Designing an antibody Fv against a Mycobacteriaceae toxin-antitoxin protein

The target, a toxin-antitoxin system protein from Mycobacteriaceae: MPAHAKGERKAYTVRPPIEAVPLLEEKFAQSGVSSMAQYMADLLAIHAGRPDLVRELGKVDKEVLPLAM

The starting Fv, numbered sequentially along each chain: VH: QVQLVQSGAEVKKPGASVKVSCKASGYTFTSFAIHWVRQAPGQGLEWMGTINPRNGDANYAQKFQGRVSMTRDTSTSTVYMELSSLRYEDTAVYYCARPGTYEIGGIPIPTAGGLYYWGQGTLVTVSS VL: QSVLTQPASVSGSPGQSITISCTGTSSDERVLSTASWYQQHPGKAPKLMIYEVSKRPSGVSSRFSGSKSGNTASLTISGLQAEDEADYYCFSLVKFPISVFGGGTKLTVL

Here is the predicted structure of the unmutated complex.
């Protein structure tokens, strides 16, 4: 149930090069996205050619069904 | 297009509080952090903190921890900076600022740093 | 004292090139990886000149360039002009999520 609150998802462990981390963190912090995990998931959806699957990055808060969390 | 319009100048006594507003327009308010930066007369720029307007989370420079509060009202696309226990050295122009963007897949993504948009500034004078 | 150190002043003649430095603490070369530079004329809000070390926003002259080596970021202005006379600030994330400005550098064009 909680694992599917945003639809089915797959977890990966990633280890970004440490020199890229400050750039990623500041871009995330500037983005209005709620967590780094959500920020990265949204970027991956864009890269996969599925911007329709983006939940927060570049989005206005839209009405969401209350049960979706 | 993108605009940050701040509230007007204020004169306060030591020990009082001030709340400066910054009304955003021309973009998706919840998608970009707002920074607060001040500048005392004849002095340099001083970063005070940021707010995430989606959830209201804020981060403050250590110097202001305990005296500053940053909030937002999404219904009016407005952020606020409140500074309490004012001292004479808090006399400054207070700016709000927002990052610039670039696009990935048609979606505007904030830069790292790169405060491209600035409010006009609000002079706060602390005097007895 | 700011953790980002800039010279208090620099000067140059029209047509020359000048460089303004911004140095972080020597213990972490990742500081300044997000460096940006701001120009400020008296009485005006700061203007972004360079972001992410070396990128120039639209509308900023190609005479302005940025670079980084180790824990020092640099702003270089070539073909110096009278309107370049202003205060210049570096800005960077120093320890997530905290950012700071450098102390500022006054550029005088003689």
């Amino acid at each position: 149930m909680p694992a599917h609150a945003k639809g089915e998802r797959k977890a990966y462990t990633v280890r970004p090069p440490i020199e890229a981390v400050p750039l990623l963190e500041e871009k995330f912090a500037q983005s209005g996205v709620s967590s780094m995990a959500q920020y990265m998931a949204d970027l991956l959806a864009i890269h996969a050619g599925r911007p329709d699957l983006v939940r927060e990055l570049g989005k206005v808060d839209k009405e969401v069904l209350p049960l979706a969390m | 297009q993108v605009q940050l319009v701040q509230s007007g100048a204020e004169v306060k006594k030591p020990g009082a509080s001030v709340k400066v507003s910054c009304k955003a327009s021309g973009y998706t308010f919840t998608s970009f952090a707002i920074h607060w930066v001040r500048q005392a007369p004849g002095q340099g720029l001083e970063w005070m903190g940021t707010i995430n307007p989606r959830n209201g989370d804020a981060n403050y420079a250590q110097k202001f921890q305990g005296r500053v509060s940053m909030t937002r009202d999404t219904s009016t696309s407005t952020v606020y900076m409140e500074l309490s226990s004012l001292r004479y050295e808090d006399t400054a122009v207070y700016y709000c600022a927002r990052p610039g963007t670039y696009e990935i897949g048609g979606i505007p993504i904030p830069t790292a740093g790169g405060l491209y948009y600035w409010g006009q500034g609000t002079l706060v004078t602390v005097s007895s | 004292q700011s953790v980002l150190t800039q010279p208090a002043s620099v000067s140059g003649s029209p047509g020359q090139s000048i460089t303004i430095s911004c140095t972080g603490t020597s213990s972490d070369e990742r500081v300044l990886s997000t460096a940006s530079w701001y120009q400020q004329h008296p009485g005006k809000a700061p203007k972004l000149m360079i972001y992410e070390v070396s990128k120039r926003p639209s509308g900023v002259s190609s005479r302005f360039s940025g670079s980084k080596s180790g824990n020092t970021a640099s702003l270089t202005i070539s073909g110096l002009q009278a309107e370049d006379e202003a205060d210049y600030y570096c800005f960077s994330l120093v320890k997530f999520p905290i950012s700071v400005f450098g102390g500022g550098t006054k550029l005088t064009v003689l």

Every structure and binding effect described here is predicted by computation, not measured.

Trial 1. The swaps are VH R54K and VL T34N. VH R54 hydrogen-bonds to the backbone of target G32 and E56 and forms a salt bridge with D61, while VL T34 rests against target P22, L23 and E26, hydrogen-bonding to the last. The pair is expected to reduce affinity, so the starting Fv remains the working design. No reliable complex emerges. Lysine keeps arginine's charge but lacks its broad hydrogen-bonding group, and asparagine is shaped differently from threonine, so either could be responsible.

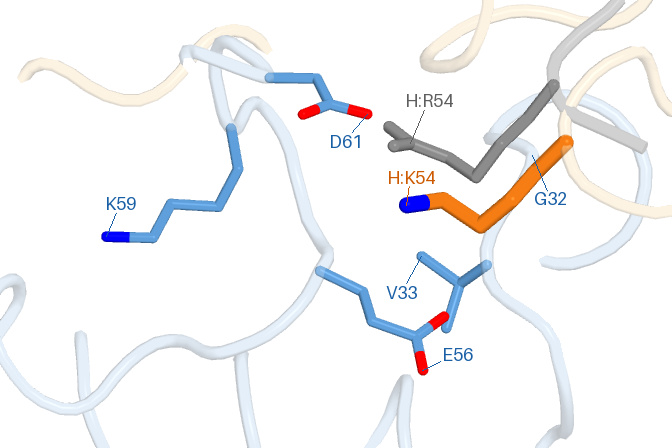
VH R54K near target G32, E56 and D61, with the old side chain in gray, the new one in orange and target residues in blue. Here and below, any dashes link polar atoms that lie close in one sampled model; the text follows the consensus of the predictions, so the two can differ.

Trial 2. VH G105Q and P108L both alter CDR-H3, where the glycine only grazes target I46 and the proline has no lasting contact. The calculation strongly favors this variant, which becomes the working design. VH Q105 hydrogen-bonds to the backbone of target I46 and lies against I46 and P51. VH L108 covers target K59 and V60 and makes a backbone hydrogen bond with G58, while VH G106 gains one with target V60. Replacing proline frees a backbone NH and adds a larger hydrophobic side chain, which plausibly helps the two loops pair up, although the swaps' contributions cannot be separated.

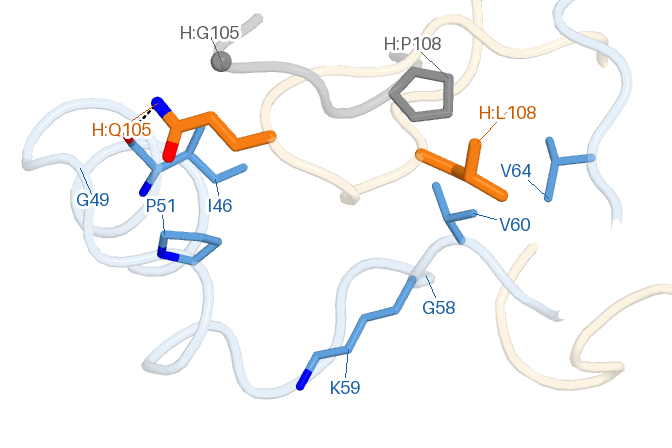
VH P108L and G105Q with target I46, P51, G58, K59 and V60.

Trial 3. This trial combines VH A33K, T111Y and G113T. VH A33 touches target Q30 and shares a backbone hydrogen bond with it, VH T111 brushes target K27 and Q30, and the VH G113 backbone bonds to target E26 and Q30. The set is predicted to be damaging and is dropped. VH K33 adds bonds to the backbone of target A29 and S31, but VH T113 loses the glycine's bonds. A side chain at that position may keep the loop from settling against the target helix.

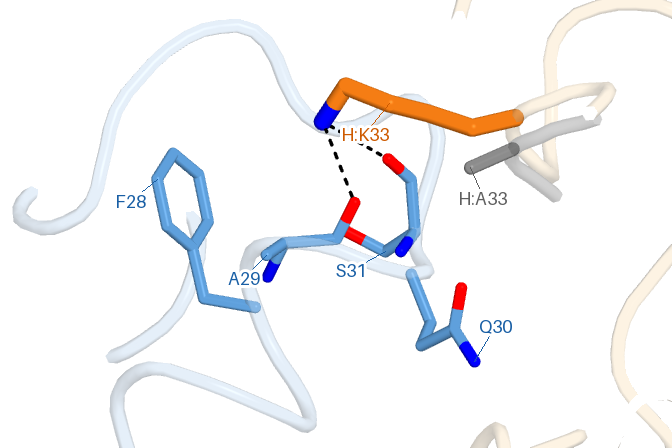
VH A33K beside target F28, A29, Q30 and S31.

Trial 4. VH S31R replaces a serine that skims target Q30 to G32 and G58, and VH T101D a threonine that skims target P66 to A68. The calculation disfavors them, and neither is kept. VH R31 reaches target G58 and bonds to the E56 backbone, while VH R54 loses its bonds to the backbone of target G32 and E56. VH D101 finds no steady partner. The two arginines may be competing for one stretch of target loop.

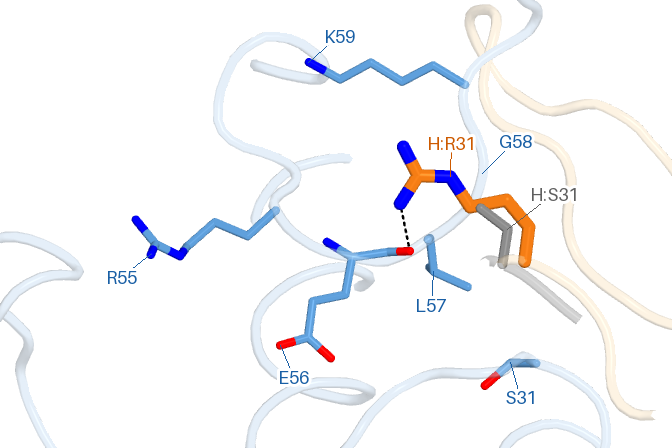
VH S31R with target E56, L57, G58 and K59.

Trial 5. The swaps are VH Y102E and L108V. The tyrosine hydrogen-bonds to target K27, and the leucine engages target G58 to V60. Together they are expected to reduce affinity sharply, so the working design stands. VH E102 forms a salt bridge with target K27, but VH V108 hardly reaches target G58, and VH Q105 loses its bond to target I46. Valine, shorter and branched close to the backbone, may unsettle the loop pairing by more than a salt bridge can repay.

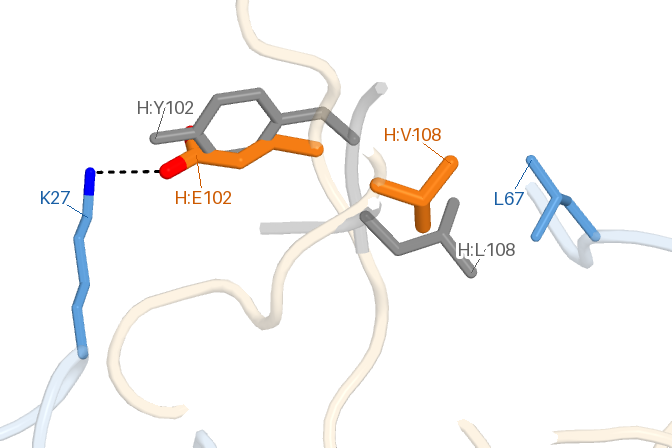
VH L108V and Y102E with target K27 and L67, the earlier binder superimposed on the new pose.

Trial 6. VH A33E changes the alanine against target Q30, and VL F96L changes the ring lying on target E25 and F28. This pair is disfavored by the calculation and set aside. VH E33 keeps the backbone bond and also touches target A29, but VH N52 loses its bond to target V33. VL L96 retains only target E25. Lost aromatic contact with target F28 is one likely cost, and crowding by a longer residue at VH 33 could be another.

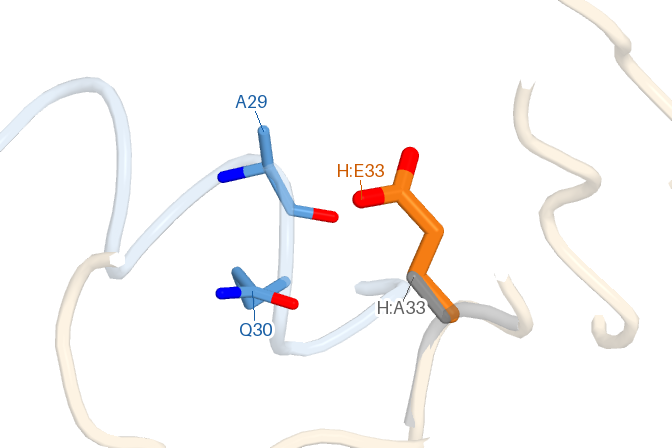
VH A33E next to target A29 and Q30.

Trial 7. VH T28V, S31Y and I109P all replace residues with only glancing contacts: the threonine with target D61, the serine with target Q30 to G32 and G58, and the isoleucine with target Y39, L43, I46 and L57. The combination is predicted to be severely damaging and is discarded. The Fv cannot be placed with confidence, so contacts offer no explanation. Proline might distort CDR-H3 right beside VH L108, or tyrosine might be too bulky at VH 31.

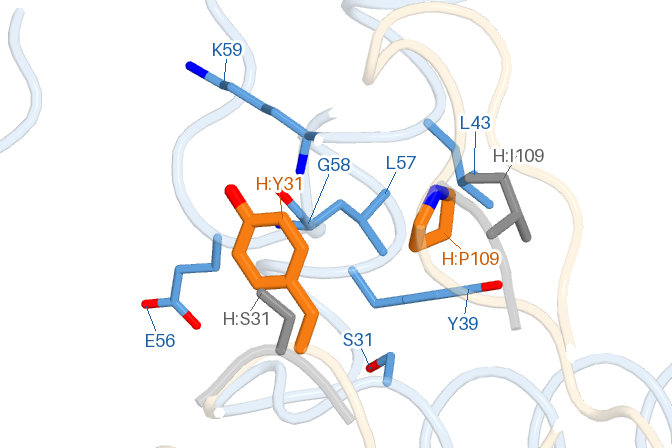
VH I109P and S31Y near target S31, Y39, L43 and L57, the variant superimposed on the earlier design's pose.

Trial 8. VH G26V alters a position with no steady contact, while VH R54F replaces the arginine that hydrogen-bonds to target G32 and E56 and now forms its salt bridge with E56. The swaps are expected to reduce affinity and are not adopted. VH V26 stays clear of the target, and VH F54 touches only target G32. The likeliest cause is that a nonpolar ring cannot stand in for arginine beside an acidic residue, though losing the glycine could also affect CDR-H1's shape.

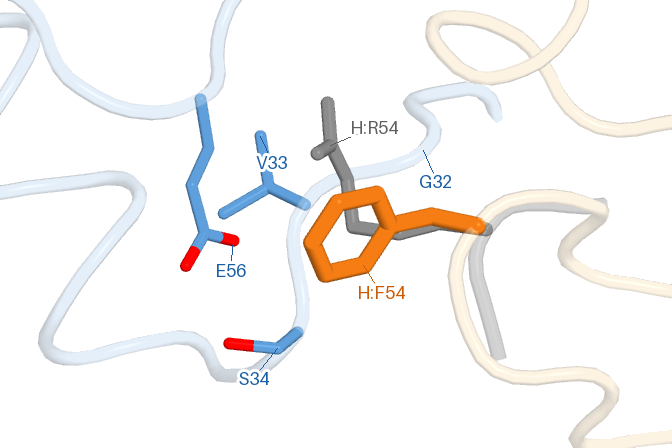
VH R54F with target G32, V33, S34 and E56.

Trial 9. VH G106W and G114N replace two CDR-H3 glycines, the first bonded through its backbone to target V60 and the second without a regular partner. The calculation strongly disfavors the result, leaving the working design unchanged. VH W106 keeps its bond and reaches target K62, and the VH N114 backbone bonds to target Q30. However, VH Q105 lets go of target I46, and VH G113 of target Q30. One or both glycines probably permit a loop shape that their neighbors depend on.

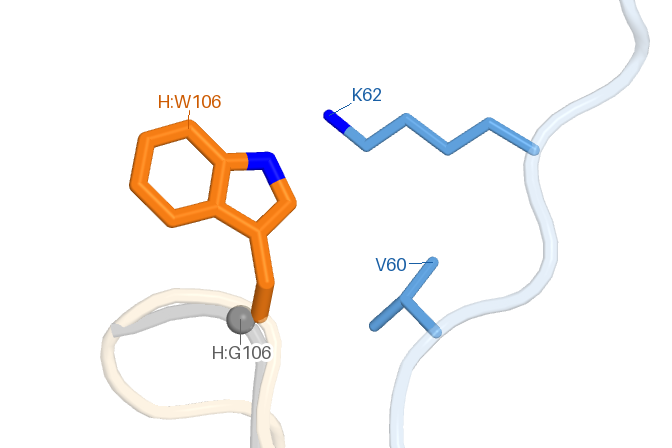
VH G106W beside target V60 and K62.

Trial 10. VH P110I replaces a proline seated on target Q30 and S31, and VL S58I a serine that just brushes target L67. The pair is expected to reduce affinity greatly and is dropped. There is no dependable model of the complex to inspect. Since the proline is much more involved in the interface, the loss of its compact, rigid ring is the more plausible cause.

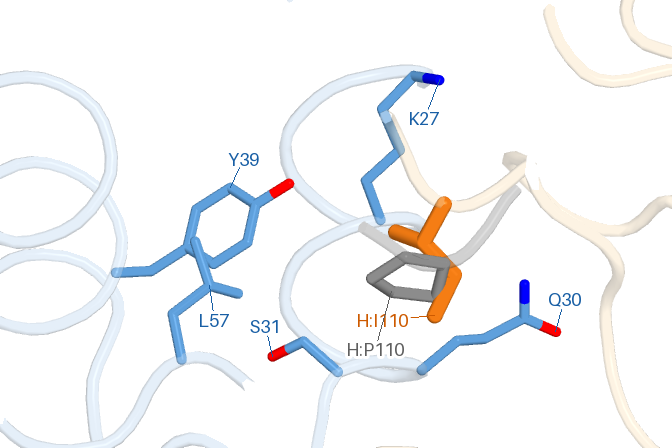
VH P110I among target K27, Q30, S31, Y39 and L57.

Trial 11. The swaps are VH G100R, VL T34Q and VL F96Y. The glycine has no stable contact, the threonine touches target L23 and bonds to E26, and the phenylalanine rests on target E25 and F28. Predicted to be highly damaging, the set is not kept. The binding geometry is unresolved, but each swap enlarges a residue, so crowding within the Fv or against the target helix is a reasonable guess.

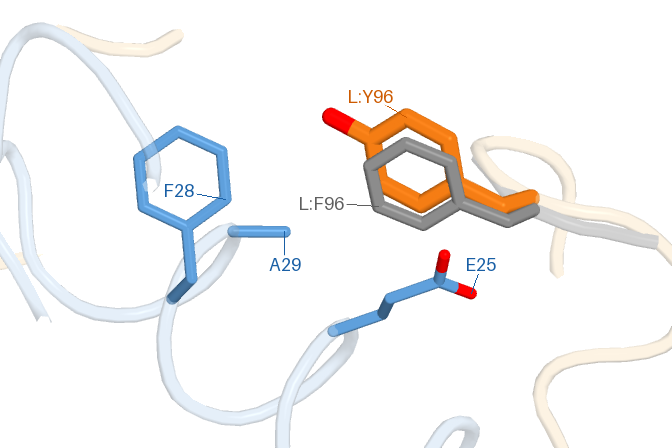
VL F96Y with target E25, F28 and A29, the variant overlaid on the earlier design's pose.

Trial 12. VH I107P and VL L93K replace two aliphatic residues. The isoleucine nestles among target I46, P51, V54, L57 and K59, and the leucine leans on target E26. This variant is heavily disfavored by the calculation and discarded. It yields no trustworthy pose. Proline would probably cover the largely hydrophobic patch poorly while constraining the backbone, and any attraction between lysine and target E26 apparently fails to compensate.

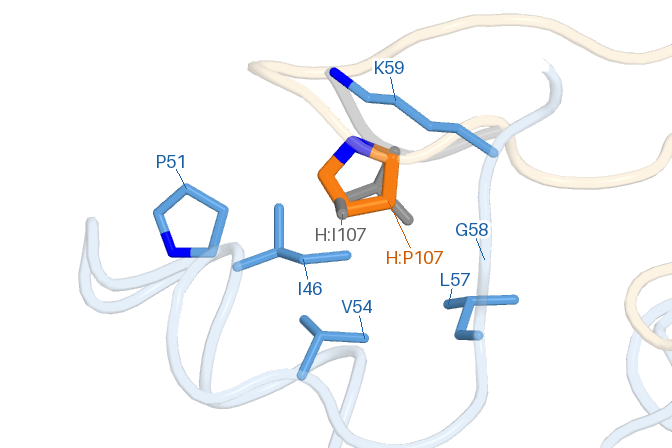
VH I107P with target I46, P51, V54, L57 and K59.

Trial 13. VH E103R reverses the charge of a residue touching target V60, and VH L108Y replaces the leucine along target G58 to V60. The swaps are predicted to be damaging, so the working design stays. VH R103 loses steady contact, and VH Y108 keeps the target G58 bond and V60 contact but not K59. The bond from VH G106 to target V60 also disappears. As in trial 5, the loops seem to pair best with leucine, though both trials include a second swap.

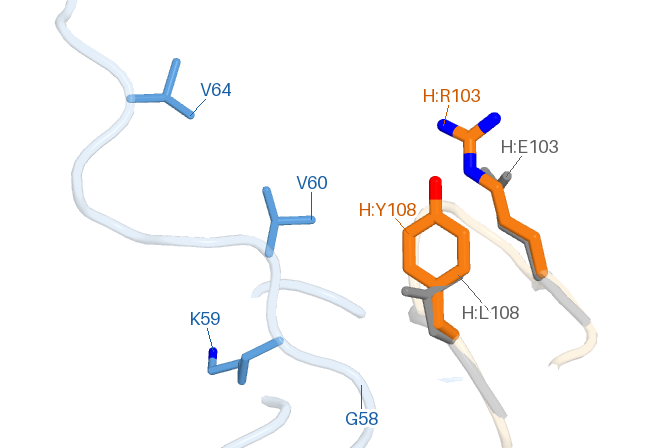
VH L108Y and E103R with target G58, K59, V60 and V64.

Trial 14. This trial combines VH F32R, VH Y102P and VL T34R. The phenylalanine grazes target Q30 to G32, the tyrosine bonds to target K27, and the threonine meets target L23 and E26. The calculation disfavors the set by a wide margin, and it is left behind. Without a credible complex, the cause stays open. Proline cannot supply the tyrosine's hydroxyl, and the long, charged arginines may not fit near the target helix.

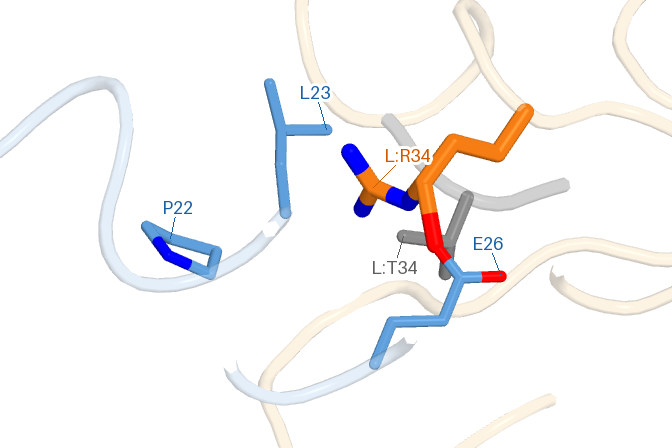
VL T34R beside target P22, L23 and E26.

Trial 15. VH T101S trims a residue that lightly touches target P66 to A68, and VL S99N lengthens one with no consistent contact. The pair is expected to enhance affinity and enters the working design. VH S101 has no steady contact, whereas VL N99 hydrogen-bonds to target E26, which gives up its bonds to VH G113 and VL T34. The asparagine amide may be a better placed donor for that carboxylate, although an indirect benefit from the serine remains possible.

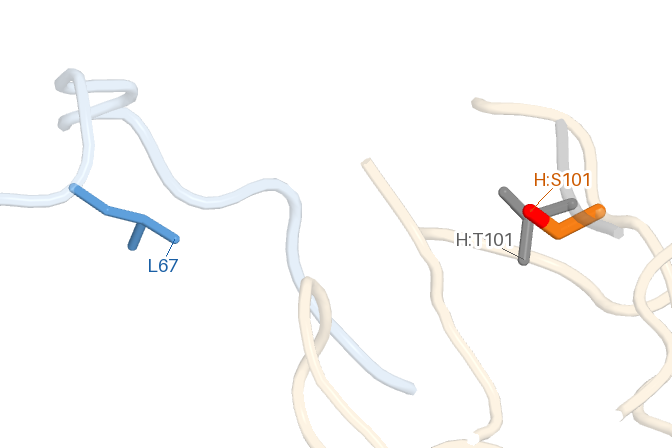
VH T101S with target L67.

Trial 16. VH T28M changes a residue now clear of the target, and VH I104E one lying against target I46. The swaps are predicted to be tolerated, with essentially no change, and the working design is retained without them. VH M28 makes no lasting contact, and VH E104 still touches target I46. Glutamate's methylene groups may provide all the nonpolar surface this contact needs.

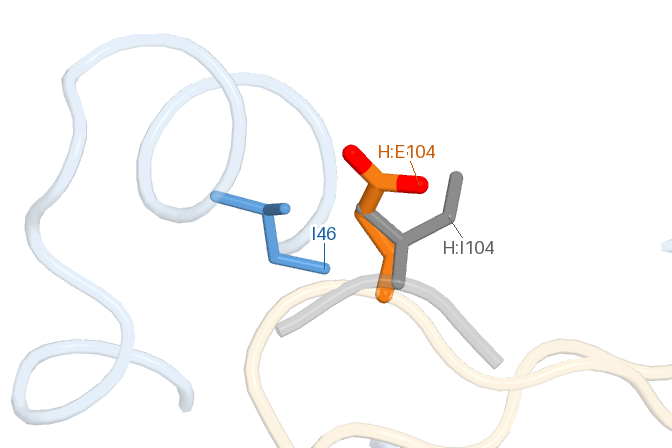
VH I104E next to target I46.

Trial 17. VH I104E returns alongside VH S31D and D57N. The isoleucine touches target I46, the serine now shares a backbone bond with target G32, and the aspartate has no steady partner. This combination is predicted to be advantageous and becomes the working design. VH D31 keeps its bond, and both it and VH L108 gain contact with target G58. VH E104 stays on target I46, VH N57 remains unengaged, and VL E52 loses its salt bridge to target K27. Given trial 16, the gain probably comes from VH S31D or D57N, with the new contact pointing to the former.

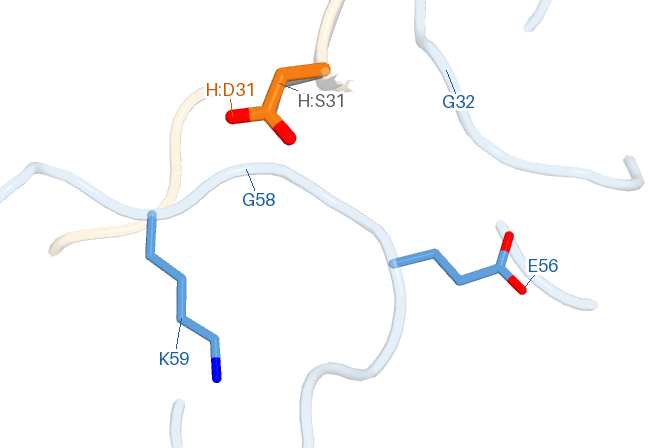
VH S31D with target G32, E56, G58 and K59.

Trial 18. The swaps are VH P110L, VH G113S and VL F96W. The proline sits on target Q30 and S31, the glycine backbone bonds to target Q30, and the phenylalanine covers target E25 and F28. They are expected to reduce affinity substantially and are not carried forward. No convincing pose is found. Each position has appeared in an earlier disfavored variant, which suggests tight limits on shape without showing which matters most.

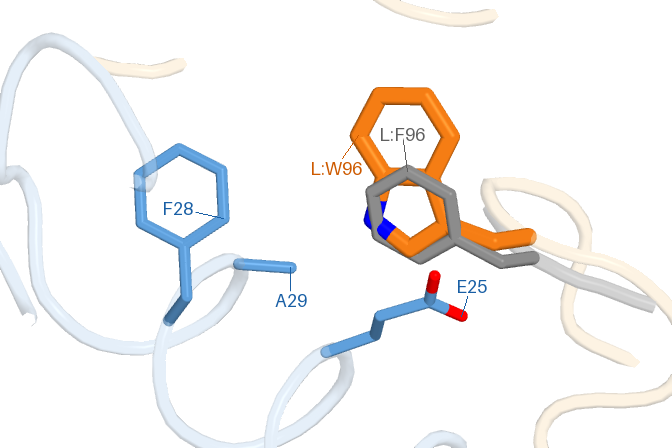
VL F96W beside target E25, F28 and A29.

The best design overall is the one from trial 17, carrying VH S31D, D57N, T101S, I104E, G105Q and P108L with VL S99N. The calculation strongly favors it over the starting Fv, and its interface is modelled with confidence.

Its sequence: VH: QVQLVQSGAEVKKPGASVKVSCKASGYTFTDFAIHWVRQAPGQGLEWMGTINPRNGNANYAQKFQGRVSMTRDTSTSTVYMELSSLRYEDTAVYYCARPGSYEEQGILIPTAGGLYYWGQGTLVTVSS VL: QSVLTQPASVSGSPGQSITISCTGTSSDERVLSTASWYQQHPGKAPKLMIYEVSKRPSGVSSRFSGSKSGNTASLTISGLQAEDEADYYCFSLVKFPINVFGGGTKLTVL

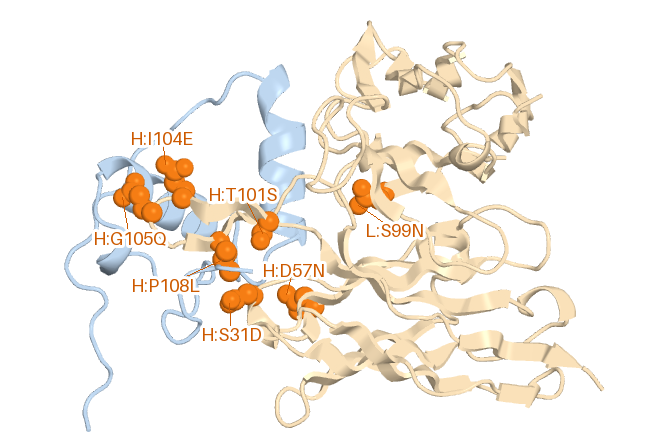
The whole final complex, with the target in pale blue, the binder in pale orange and side chains that differ from the start as orange spheres.

The predictions favor a binder that holds two regions of this target. One is the hydrophobic patch around target I46, P51, V54 and L57, together with the adjoining G58 to V60 loop. Here the preferred CDR-H3 has a hydrogen-bonding glutamine at VH 105, glycine at VH 106, isoleucine on the patch at VH 107 and leucine at VH 108, with the glycine and leucine pairing backbone to backbone with the target. VH 104 accepts either isoleucine or glutamate.

The other is the target helix from P22 to Q30 and the loop after it. Its polar residues are best met by hydrogen-bonding partners: VL N99 for target E26, VH Y102 for target K27, and VH H35 and the backbones of VH A33 and G113 for target Q30. Around these, the predictions favor compact residues at VH 33 and VL 34, proline at VH 110, leucine at VL 93 and phenylalanine at VL 96. Between the two regions, they favor a short aspartate at VH 31 and an arginine at VH 54 facing target E56.

The calculation argues against new prolines in CDR-H3, side chains on its remaining glycines, and bulky residues at VH 31, VH 33 or VL 34. It also tends to disfavor a new contact that costs neighboring residues their hold on target I46 or V60. Because every trial combines swaps, these preferences are firmer for the combinations than for any single position.